# Reading a helical patch: antibody loops on an amidotransferase domain

The target is an Asn/Gln amidotransferase domain-containing protein from the ANME-1 cluster archaeon GoMg4, possibly one domain of a longer chain. The binder is an antibody Fv, with a heavy chain (HC) and a light chain (LC). Every structure and every change in binding described here is a computational model's prediction; none has been observed in an experiment. Numbering is sequential along each chain as shown.

Target sequence: MLLSASTRLHPQAIATVITENEAAVEDYQAGKKEALNFLGGQVMKHTRGRAEPKVVRTMLEERMRK

Starting design: VH: EVQLVESGPALVKPTQTLTLTCSFSGFSLSTSDIDMSWIRQPPGKALEWLALIIYTALGDYITYSSSLKTRLTISKDTSKSQVVLTMTNMDPVDTATYYCARLLDDVVKNTLGFDLWGRGTLVTVSS VL: QPVLTQPPSASGTPGQRVTISCSGSSSNIGLKGVSWYQQVPGTAPKLLIYGNNERPSGVPDRFSGSKSATSASLAISGLQSEDEADYYCAAGEKKRPTELVFGGGTKLTVL

This is the structural model for those sequences.
């Protein structure tokens, strides 16, 4: 459930991507840093390119911190 | 119009390394977001997925078939509009037609599929 | 062993409706659904159906797809002689959705 592009943080898209891609989250937490690229790409797709890649990276890193 | 063409050797001896190239026409990897996969099919047998490379705004992401992971390397050469697969330690059971294919990932419809295929290239592994 | 099970063969006569099943589990079929491919002997596979029942441009509407939590089905109505081919389903695992697994394939014979 992605709300309009009124927020540049897109927290619902990030939550959805984390929920839908458990293996990539597990890979990232196990040290496979490129799994973040995949997860960020999914967020960019869910936001139709409106999300800012640097913000997406930061938010994903925070949400997946062990 | 986008076309994919596989190229590589038709004959490989056991233990040798296979290198296959998927070449694009109609656009360039440097200007397009394309998710590309390698899939093989032994004669008379089922399709088998091998590897995937995904381009994202945050960087590339690569995955391999778990059973073949130690033998496979996939990469892209954006300057040549090519995706390359390397498979080490070839064996006669690896005889197959090798395809490259584009993965369509539609997150709105929550669907995946290979919507564009090359014609395939037959690789025979024999002494 | 394939995670997705298809019958090895199916048959029908022109004009009939034929279905081809793809049995899996809720961990692959239930989330992203399946895609279906037609392979005429000697040619590359061609995407017929993806998602629930999406057809790429150029695929006739007599091809349709459906799914349940653990299985999927390809239906071909108005069977024609040119439909004689191998048919494959594919689905991603819930944990690794982009790593598609193919079914074993079904050889369809048009009698």
């Amino acid at each position: 459930m992605l709300l309009s592009a009124s927020t540049r943080l897109h927290p619902q898209a990030i939550a959805t991507v984390i929920t839908e891609n458990e293996a990539a989250v597990e890979d990232y937490q196990a040290g496979k840093k490129e799994a973040l690229n995949f997860l960020g790409g999914q967020v960019m797709k869910h936001t139709r390119g409106r999300a800012e890649p640097k913000v997406v990276r930061t938010m994903l890193e925070e949400r997946m911190r062990k | 119009e986008v076309q994919l063409v596989e190229s590589g050797p038709a004959l490989v001896k056991p233990t040798q390394t296979l290198t296959l190239t998927c070449s694009f026409s109609g656009f360039s990897l440097s200007t397009s977001d394309i998710d590309m996969s390698w899939i093989r099919q032994p004669p008379g047998k089922a399709l088998e997925w091998l590897a995937l490379i995904i381009y994202t705004a945050l960087g590339d992401y690569i995955t391999y078939s778990s059973s073949l992971k130690t033998r496979l390397t996939i990469s892209k050469d954006t300057s040549k509009s090519q995706v390359v697969l390397t498979m080490t330690n070839m064996d006669p059971v690896d005889t197959a037609t090798y395809y490259c294919a584009r993965l369509l990932d539609d997150v709105v419809k929550n669907t995946l599929g290979f919507d564009l295929w090359g014609r395939g290239t037959l690789v025979t592994v024999s002494s | 062993q394939p995670v997705l099970t298809q019958p090895p063969s199916a048959s029908g006569t022109p004009g009939q409706r034929v279905t081809i099943s793809c049995s899996g589990s809720s961990s692959n079929i239930g989330l992203k659904g399946v895609s279906w491919y037609q392979q005429v002997p000697g040619t590359a596979p061609k995407l017929l159906i993806y998602g629930n029942n999406e057809r790429p441009s150029g695929v006739p509407d007599r091809f349709s797809g459906s799914k349940s939590a653990t299985s999927a089905s390809l239906a071909i109505s108005g069977l024609q002689s040119e439909d004689e081919a191998d048919y494959y389903c594919a689905a991603g695992e819930k944990k690794r959705p982009t790593e598609l697994v193919f079914g074993g394939g079904t050889k369809l014979t048009v009698l």

In the starting model, the antibody sits on a mostly helical surface, and the heavy chain does most of the work. In CDR-H2, HC Leu58 packs on target Asn37, Gly40, Pro53 and Arg57, while HC Ile54 and Tyr61 cover target Phe38. HC Thr56 uses its side chain to hydrogen-bond the backbone of target Asn37. HC Asp35 in CDR-H1 and HC Asp105 in CDR-H3 both form salt bridges with target Lys45, and HC Val107 lies against Lys45 and His46. From CDR-L3, LC Lys95 and Arg96 pair with target Glu26 and Asp27.

Each trial makes one or more replacements in the current lead, the best design so far, which at first is the starting design.

## The middle of CDR-H2 and the acids of CDR-H3

**Trial 1.** What if HC leucine 58 to asparagine, in CDR-H2, is paired with HC valine 107 to tryptophan, in CDR-H3?

Prediction: this ranks far worse, and the current lead stays. Leu58 had packed on target Asn37, Gly40, Pro53 and Arg57, and its backbone hydrogen-bonded Arg57; Val107 had packed on Lys45 and His46. With both replaced, the model no longer settles on a trustworthy way of docking. Asparagine is a polar side chain where a greasy one was buried, which probably hurts, but the tryptophan could be equally to blame.

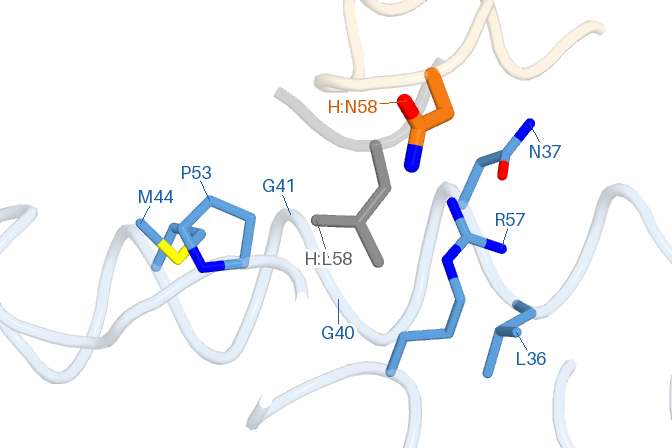
HC leucine 58 to asparagine, with the old side chain in gray, the new one in orange and target residues including Asn37, Gly40, Pro53 and Arg57 in blue, the variant laid onto the earlier design's pose. Here and below, any dashes link polar atoms that lie close in one sampled model; a bond that most other predictions lack is treated as absent in the text.

**Trial 2.** What if position 58 stays greasy but grows, with HC leucine 58 to tryptophan, alongside LC arginine 96 to serine in CDR-L3?

Prediction: affinity falls sharply, so the lead is unchanged. The same Leu58 contacts are at stake, along with those of LC Arg96, which packed on target Ala23 and formed a salt bridge with Asp27. Neither new residue has a reliable placement. Tryptophan may be too large for the space leucine filled, and serine cannot replace arginine's charge; the pair cannot be untangled.

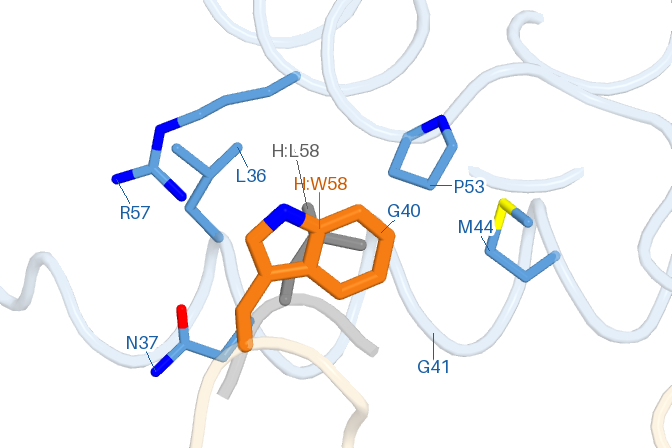
HC leucine 58 to tryptophan, near target Asn37, Gly40, Pro53 and Arg57.

**Trial 3.** What if two acids go at once, HC aspartate 60 to phenylalanine in CDR-H2 and HC aspartate 105 to serine in CDR-H3?

Prediction: the double replacement is disfavored by the calculation, and the lead holds. Position 60 keeps its hydrogen bond to target Asn37, as that bond comes from the binder's backbone. Position 105 changes more: Asp105 had hydrogen-bonded Gln42 and paired with Lys45, whereas Ser105 only grazes Lys45. The HC Asp35 salt bridge to Lys45 disappears too. New contacts from HC Tyr61 and Ile62 to target Asp27 and Lys32 do not make up for this. Losing negative charge beside a lysine is the likeliest reason.

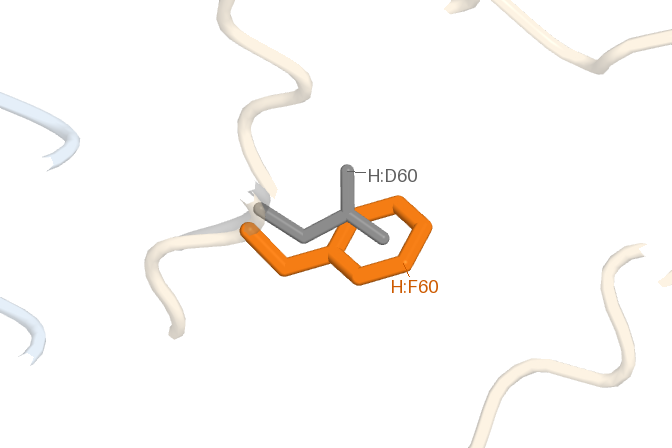
HC aspartate 60 to phenylalanine, with no target residue close enough to be drawn.

## CDR-H3 position 107, and a hydrogen bond from CDR-H2

**Trial 4.** What if HC valine 107 to proline is made alone?

Prediction: this ranks better and becomes the current lead. Val107 packed on target Lys45 and His46; Pro107 packs on both and also on Gln42, while its neighbor HC Val108 now reaches His46. The broader packing probably explains the gain, and with a single replacement the credit belongs to proline.

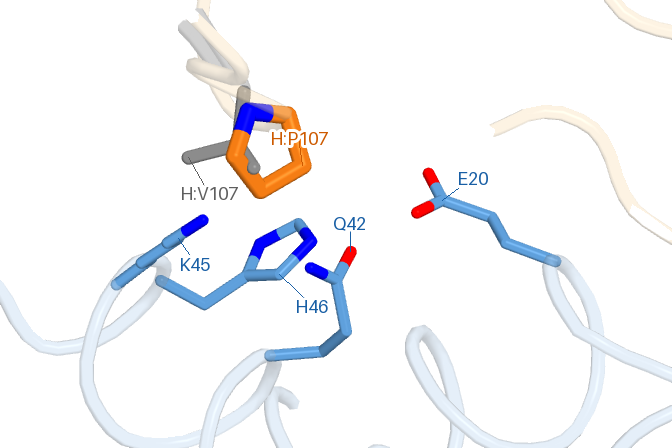
HC valine 107 to proline, beside target Gln42, Lys45 and His46.

**Trial 5.** What if three replacements come together: HC threonine 56 to asparagine in CDR-H2, HC asparagine 110 to glycine in CDR-H3, and LC lysine 32 to arginine in CDR-L1?

Prediction: the trio is superior by the score, and all three are carried forward. The contacts do not say why. Asn56 keeps the side-chain hydrogen bond to the backbone of target Asn37 but gives up threonine's packing on Asn37 and Gly41. Position 110 has no lasting target contact before or after, and LC position 32 goes from a slight touch on Gln42 to none. The gain belongs to the group, not to any one member.

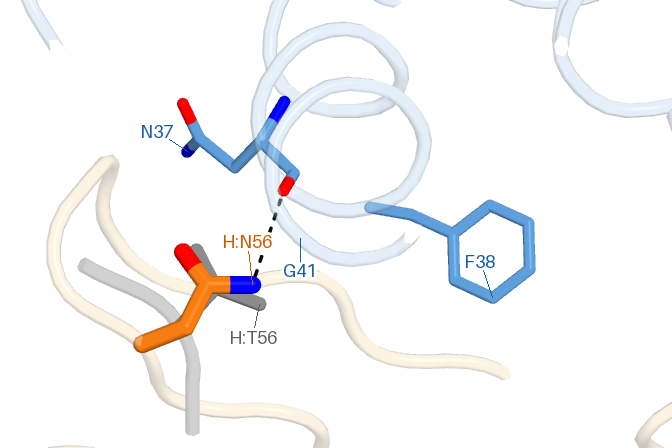
HC threonine 56 to asparagine, facing target Asn37, Phe38 and Gly41.

**Trial 6.** What if HC proline 107 to leucine is tried by itself?

Prediction: a large drop, and the lead keeps its proline. Pro107 had been packing on target Lys45 and His46, but with leucine the model finds no dependable pose. Leucine is also nonpolar, so greasiness alone is not enough here. Its different size and shape may matter, though the contacts cannot confirm it.

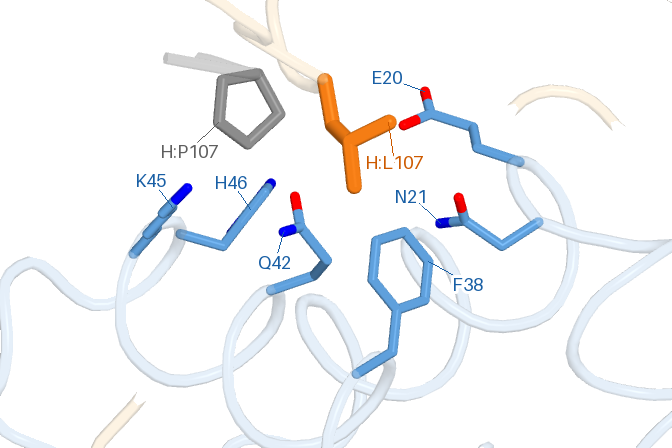
HC proline 107 to leucine, near target Gln42, Lys45 and His46.

## Around HC Gly59 and Asp105, and out to CDR-L2

**Trial 7.** What if HC glycine 59 to proline, in CDR-H2, joins HC aspartate 105 to glutamate, which keeps the charge but lengthens the side chain?

Prediction: much worse, and nothing is carried forward. Gly59 only brushed target Asn37, while Asp105 hydrogen-bonded Gln42, formed a salt bridge with Lys45 and offered Lys45 a backbone hydrogen bond. The variant yields no reliable pose. The extra length of glutamate may disturb a close fit, but the proline at 59 is an equal suspect.

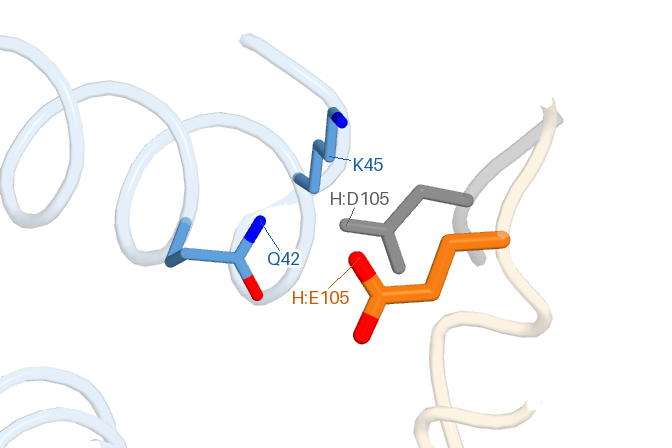
HC aspartate 105 to glutamate, by target Gln42 and Lys45, the variant laid onto the earlier design's pose.

**Trial 8.** What if the same two positions take small polar residues, HC glycine 59 to serine and HC aspartate 105 to threonine?

Prediction: affinity again falls by a wide margin, and the lead survives. The contacts at risk are those of the previous trial, and again the model is unsure where the binder sits. Threonine has no charge to offer target Lys45, a plausible cost, but serine at 59 was not tested apart from it.

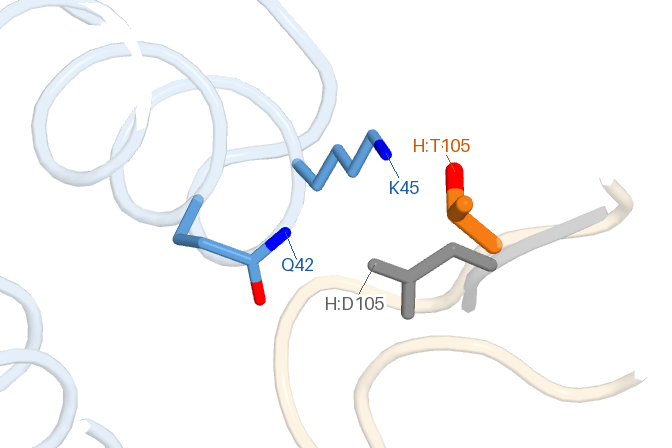
HC aspartate 105 to threonine, by target Gln42 and Lys45, the variant laid onto the earlier design's pose.

**Trial 9.** What if the charge is reversed in CDR-L2, with LC glutamate 54 to lysine alone?

Prediction: strongly disfavored by the calculation, so glutamate stays. LC Glu54 has no steady contact with the target, yet the variant loses its confident docking. Direct contacts cannot explain this. The switch from negative to positive is the obvious suspect, but how it acts is unclear.

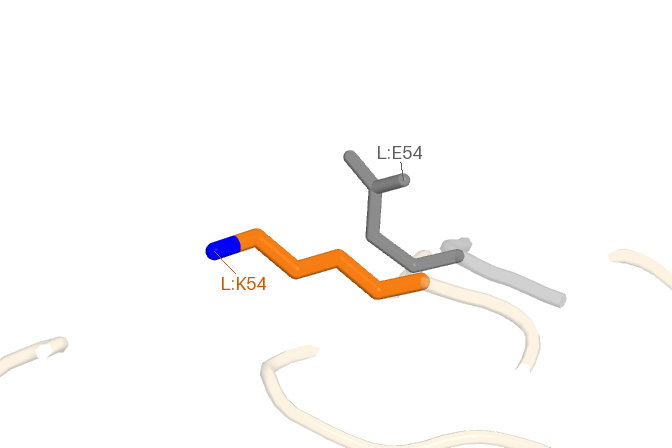
LC glutamate 54 to lysine, with no target residue close enough to be drawn.

## CDR-H1 over Lys45, and the neighbors of Pro53

**Trial 10.** What if HC aspartate 35 to tyrosine, in CDR-H1, is combined with LC lysine 95 to asparagine, in CDR-L3?

Prediction: the pair ranks better and becomes the current lead. Asp35 had a salt bridge to target Lys45; Tyr35 packs on Lys45 instead and hydrogen-bonds Gln42. On the light chain, Lys95 gives up its salt bridge to Glu26 and its backbone bond to Ala23, and Asn95 merely skims Ala23. Elsewhere, HC Pro107 packs on Gln42, LC Arg32 hydrogen-bonds Gln42 and LC Pro97 reaches Phe38, while HC Asp105 loses its salt bridge to Lys45 and HC Ile54 its packing on Phe38. Tyrosine's mix of aromatic surface and polar group probably suits this spot, though the two replacements were not separated.

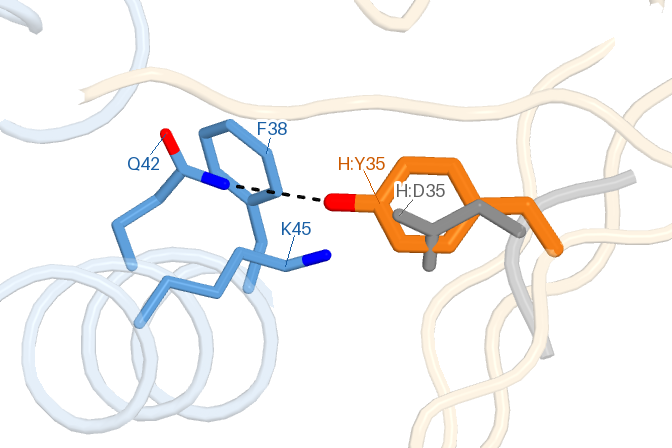
HC aspartate 35 to tyrosine, near target Phe38, Gln42 and Lys45.

**Trial 11.** What if three side chains are trimmed or swapped: HC isoleucine 54 to threonine in CDR-H2, HC valine 108 to alanine in CDR-H3, and LC glutamate 99 to aspartate in CDR-L3?

Prediction: far inferior by the score, and the lead is kept. Thr54 actually packs on target Phe38, which Ile54 barely reached. Ala108, however, leaves His46 for Arg48, and LC position 99 has no steady contact either way. HC Ala57 and Leu58 both lose Pro53, and Leu58 loses its backbone bond to Arg57; new contacts from HC Tyr61 and Ile62 do not compensate. The weakened grip around Pro53 fits the drop, but no single replacement can be blamed.

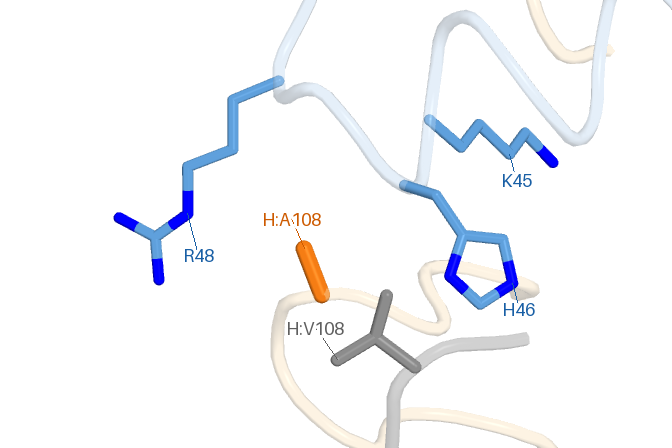
HC valine 108 to alanine, near target Lys45, His46 and Arg48.

**Trial 12.** What if HC alanine 57 to valine, in CDR-H2, comes with LC glutamate 93 to aspartate, in CDR-L3?

Prediction: this ranks worse, and the lead does not change. Ala57 packed on target Pro53; the larger Val57 has no steady contact. Leu58 also leaves Pro53, HC Pro107 leaves Gln42 and LC Pro97 leaves Phe38. Gains by HC Tyr35, Ile54 and Tyr61 are not enough. Valine's added bulk may not fit against Pro53. LC position 93 touches nothing in either design, but its part is untested.

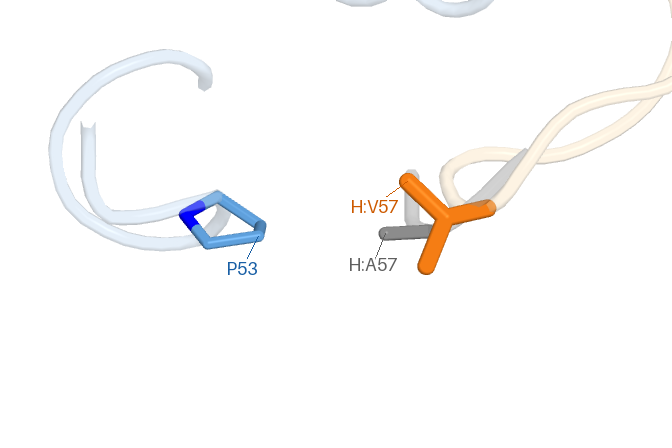
HC alanine 57 to valine, beside target Pro53.

## CDR-H2 again, with CDR-H3 and CDR-L3

**Trial 13.** What if HC leucine 58 to phenylalanine is paired with HC tyrosine 61 to arginine, both in CDR-H2?

Prediction: predicted affinity collapses, and both original residues stay. Leu58 still held target Asn37, Gly40, Pro53 and Arg57, and Tyr61 packed on Lys32, Glu34, Ala35 and Phe38. No convincing pose remains. Arginine lacks the aromatic ring that lay against Phe38, and phenylalanine is bulkier than leucine; either could contribute.

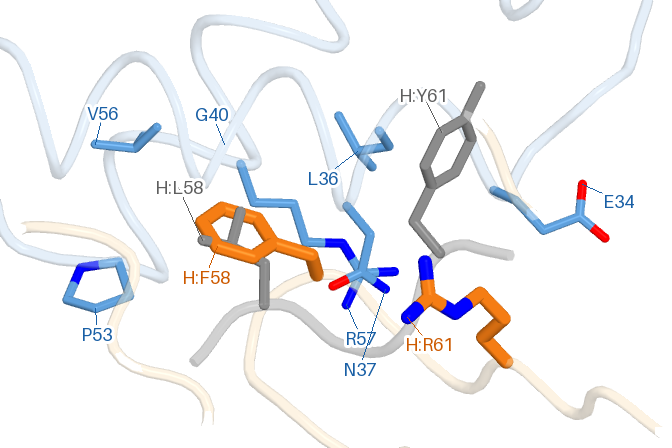
HC leucine 58 to phenylalanine and HC tyrosine 61 to arginine, among target Glu34, Asn37, Gly40, Pro53 and Arg57.

**Trial 14.** What if HC asparagine 56 to tyrosine, in CDR-H2, is joined by LC asparagine 95 to methionine, in CDR-L3?

Prediction: a large loss, and the lead stands. Tyr56 packs on target Asn37, Phe38 and Gly41 but drops the side-chain hydrogen bond to the backbone of Asn37. LC Met95 packs on Glu22 and regains a backbone bond to Ala23. Meanwhile HC Ala57 loses Pro53, Leu58 loses Asn37 and LC Pro97 loses Phe38. Local packing grows, yet the bulkier side chains may cost more by disturbing their neighbors.

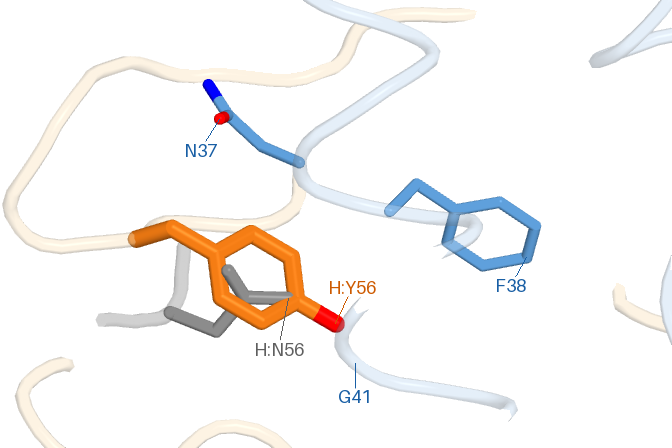
HC asparagine 56 to tyrosine, near target Asn37, Phe38 and Gly41, the old binder laid onto the new pose.

**Trial 15.** What if lysine enters twice, as HC proline 107 to lysine and LC arginine 96 to lysine?

Prediction: much worse, with neither kept. Lys107 hydrogen-bonds target Gln42 but abandons the packing on Lys45 and His46. LC Lys96 only grazes Ala23, and the salt bridge to Asp27 is gone. HC Tyr35 also loses Lys45, Ala57 loses Pro53 and Leu58 loses its backbone bond to Arg57. Placing a positive charge near target Lys45 is a likely penalty, though the light-chain change may share it.

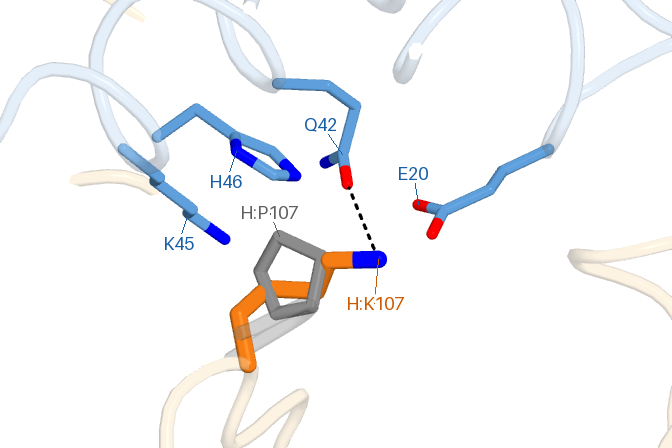
HC proline 107 to lysine, near target Gln42, Lys45 and His46.

**Trial 16.** What if HC isoleucine 54 to valine and HC glycine 59 to arginine, in CDR-H2, are made with LC asparagine 95 to glutamine, in CDR-L3?

Prediction: far worse, and the lead is retained. All three original residues made only glancing contacts, Ile54 with target Phe38, Gly59 with Asn37 and LC Asn95 with Ala23, yet the variant has no trustworthy pose. Arginine in place of glycine is the largest change in size and charge, so it is the leading suspect, but not a proven one.

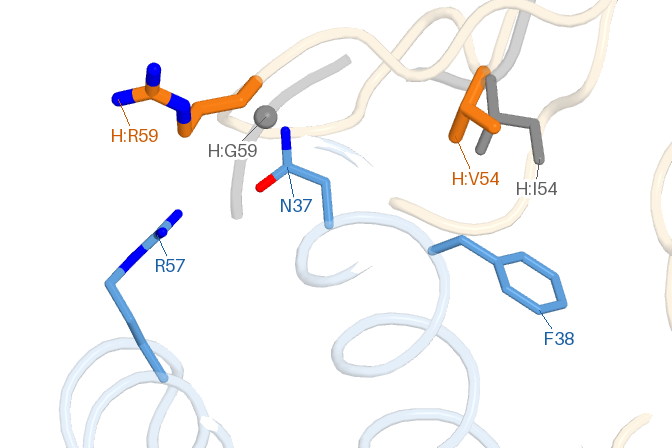
HC glycine 59 to arginine and HC isoleucine 54 to valine, near target Asn37, Phe38 and Arg57, the variant laid onto the earlier design's pose.

## The overall best design

The best design is the lead set in Trial 10, and it ranks far better than the start. It carries HC Tyr35, Asn56, Pro107 and Gly110, with LC Arg32 and Asn95. In its model, which is a confident one, HC Asp33 forms a salt bridge with target Lys45.

Final design: VH: EVQLVESGPALVKPTQTLTLTCSFSGFSLSTSDIYMSWIRQPPGKALEWLALIIYNALGDYITYSSSLKTRLTISKDTSKSQVVLTMTNMDPVDTATYYCARLLDDPVKGTLGFDLWGRGTLVTVSS VL: QPVLTQPPSASGTPGQRVTISCSGSSSNIGLRGVSWYQQVPGTAPKLLIYGNNERPSGVPDRFSGSKSATSASLAISGLQSEDEADYYCAAGEKNRPTELVFGGGTKLTVL

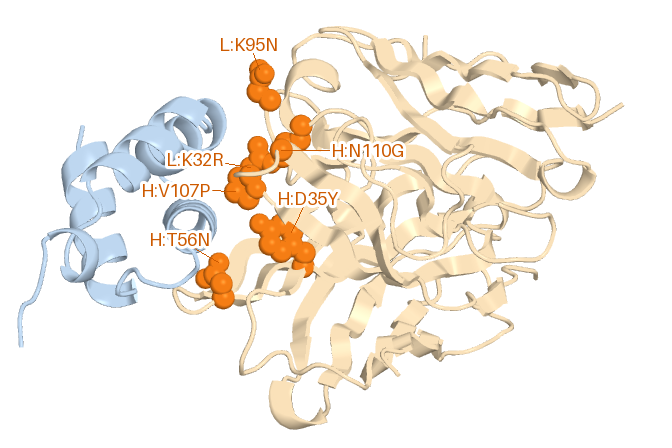
The whole final complex, with the target in pale blue, the binder in pale orange and the side chains that differ from the start as orange spheres.

## What this target wants from a binder

The predictions favor a heavy chain that fits closely along the target's helices. At HC 58 they favor leucine, resting on Asn37, Gly40, Pro53 and Arg57; asparagine, tryptophan and phenylalanine all fared far worse, though always with a partner change. Beside it, small Ala57 suits Pro53 and Tyr61 covers Phe38, each challenged only once and in company. Gly59 is best left alone: proline, serine and arginine all came with steep losses, again never in isolation.

Around Lys45, Gln42 and His46, the clearest lesson is proline at HC 107, which beat valine and leucine in single replacements. Tryptophan and lysine also failed there, in combinations. Aspartate at HC 105 outranked serine, threonine and glutamate, which suggests that both its charge and its short length matter. Tyrosine at HC 35 looks helpful, but it arrived with LC Asn95.

At HC 56, a modest polar side chain that can bond the backbone of Asn37 seems preferable to a large aromatic one. On the light chain, Arg96 is favored for pairing with Asp27, since serine and lysine both came with large losses. LC Glu54 should keep its negative charge, even though the contacts do not show why.

What to avoid, then, is extra bulk in the tight parts of CDR-H2, positive charge next to Lys45, and the assumption that more contacts mean a better predicted binder.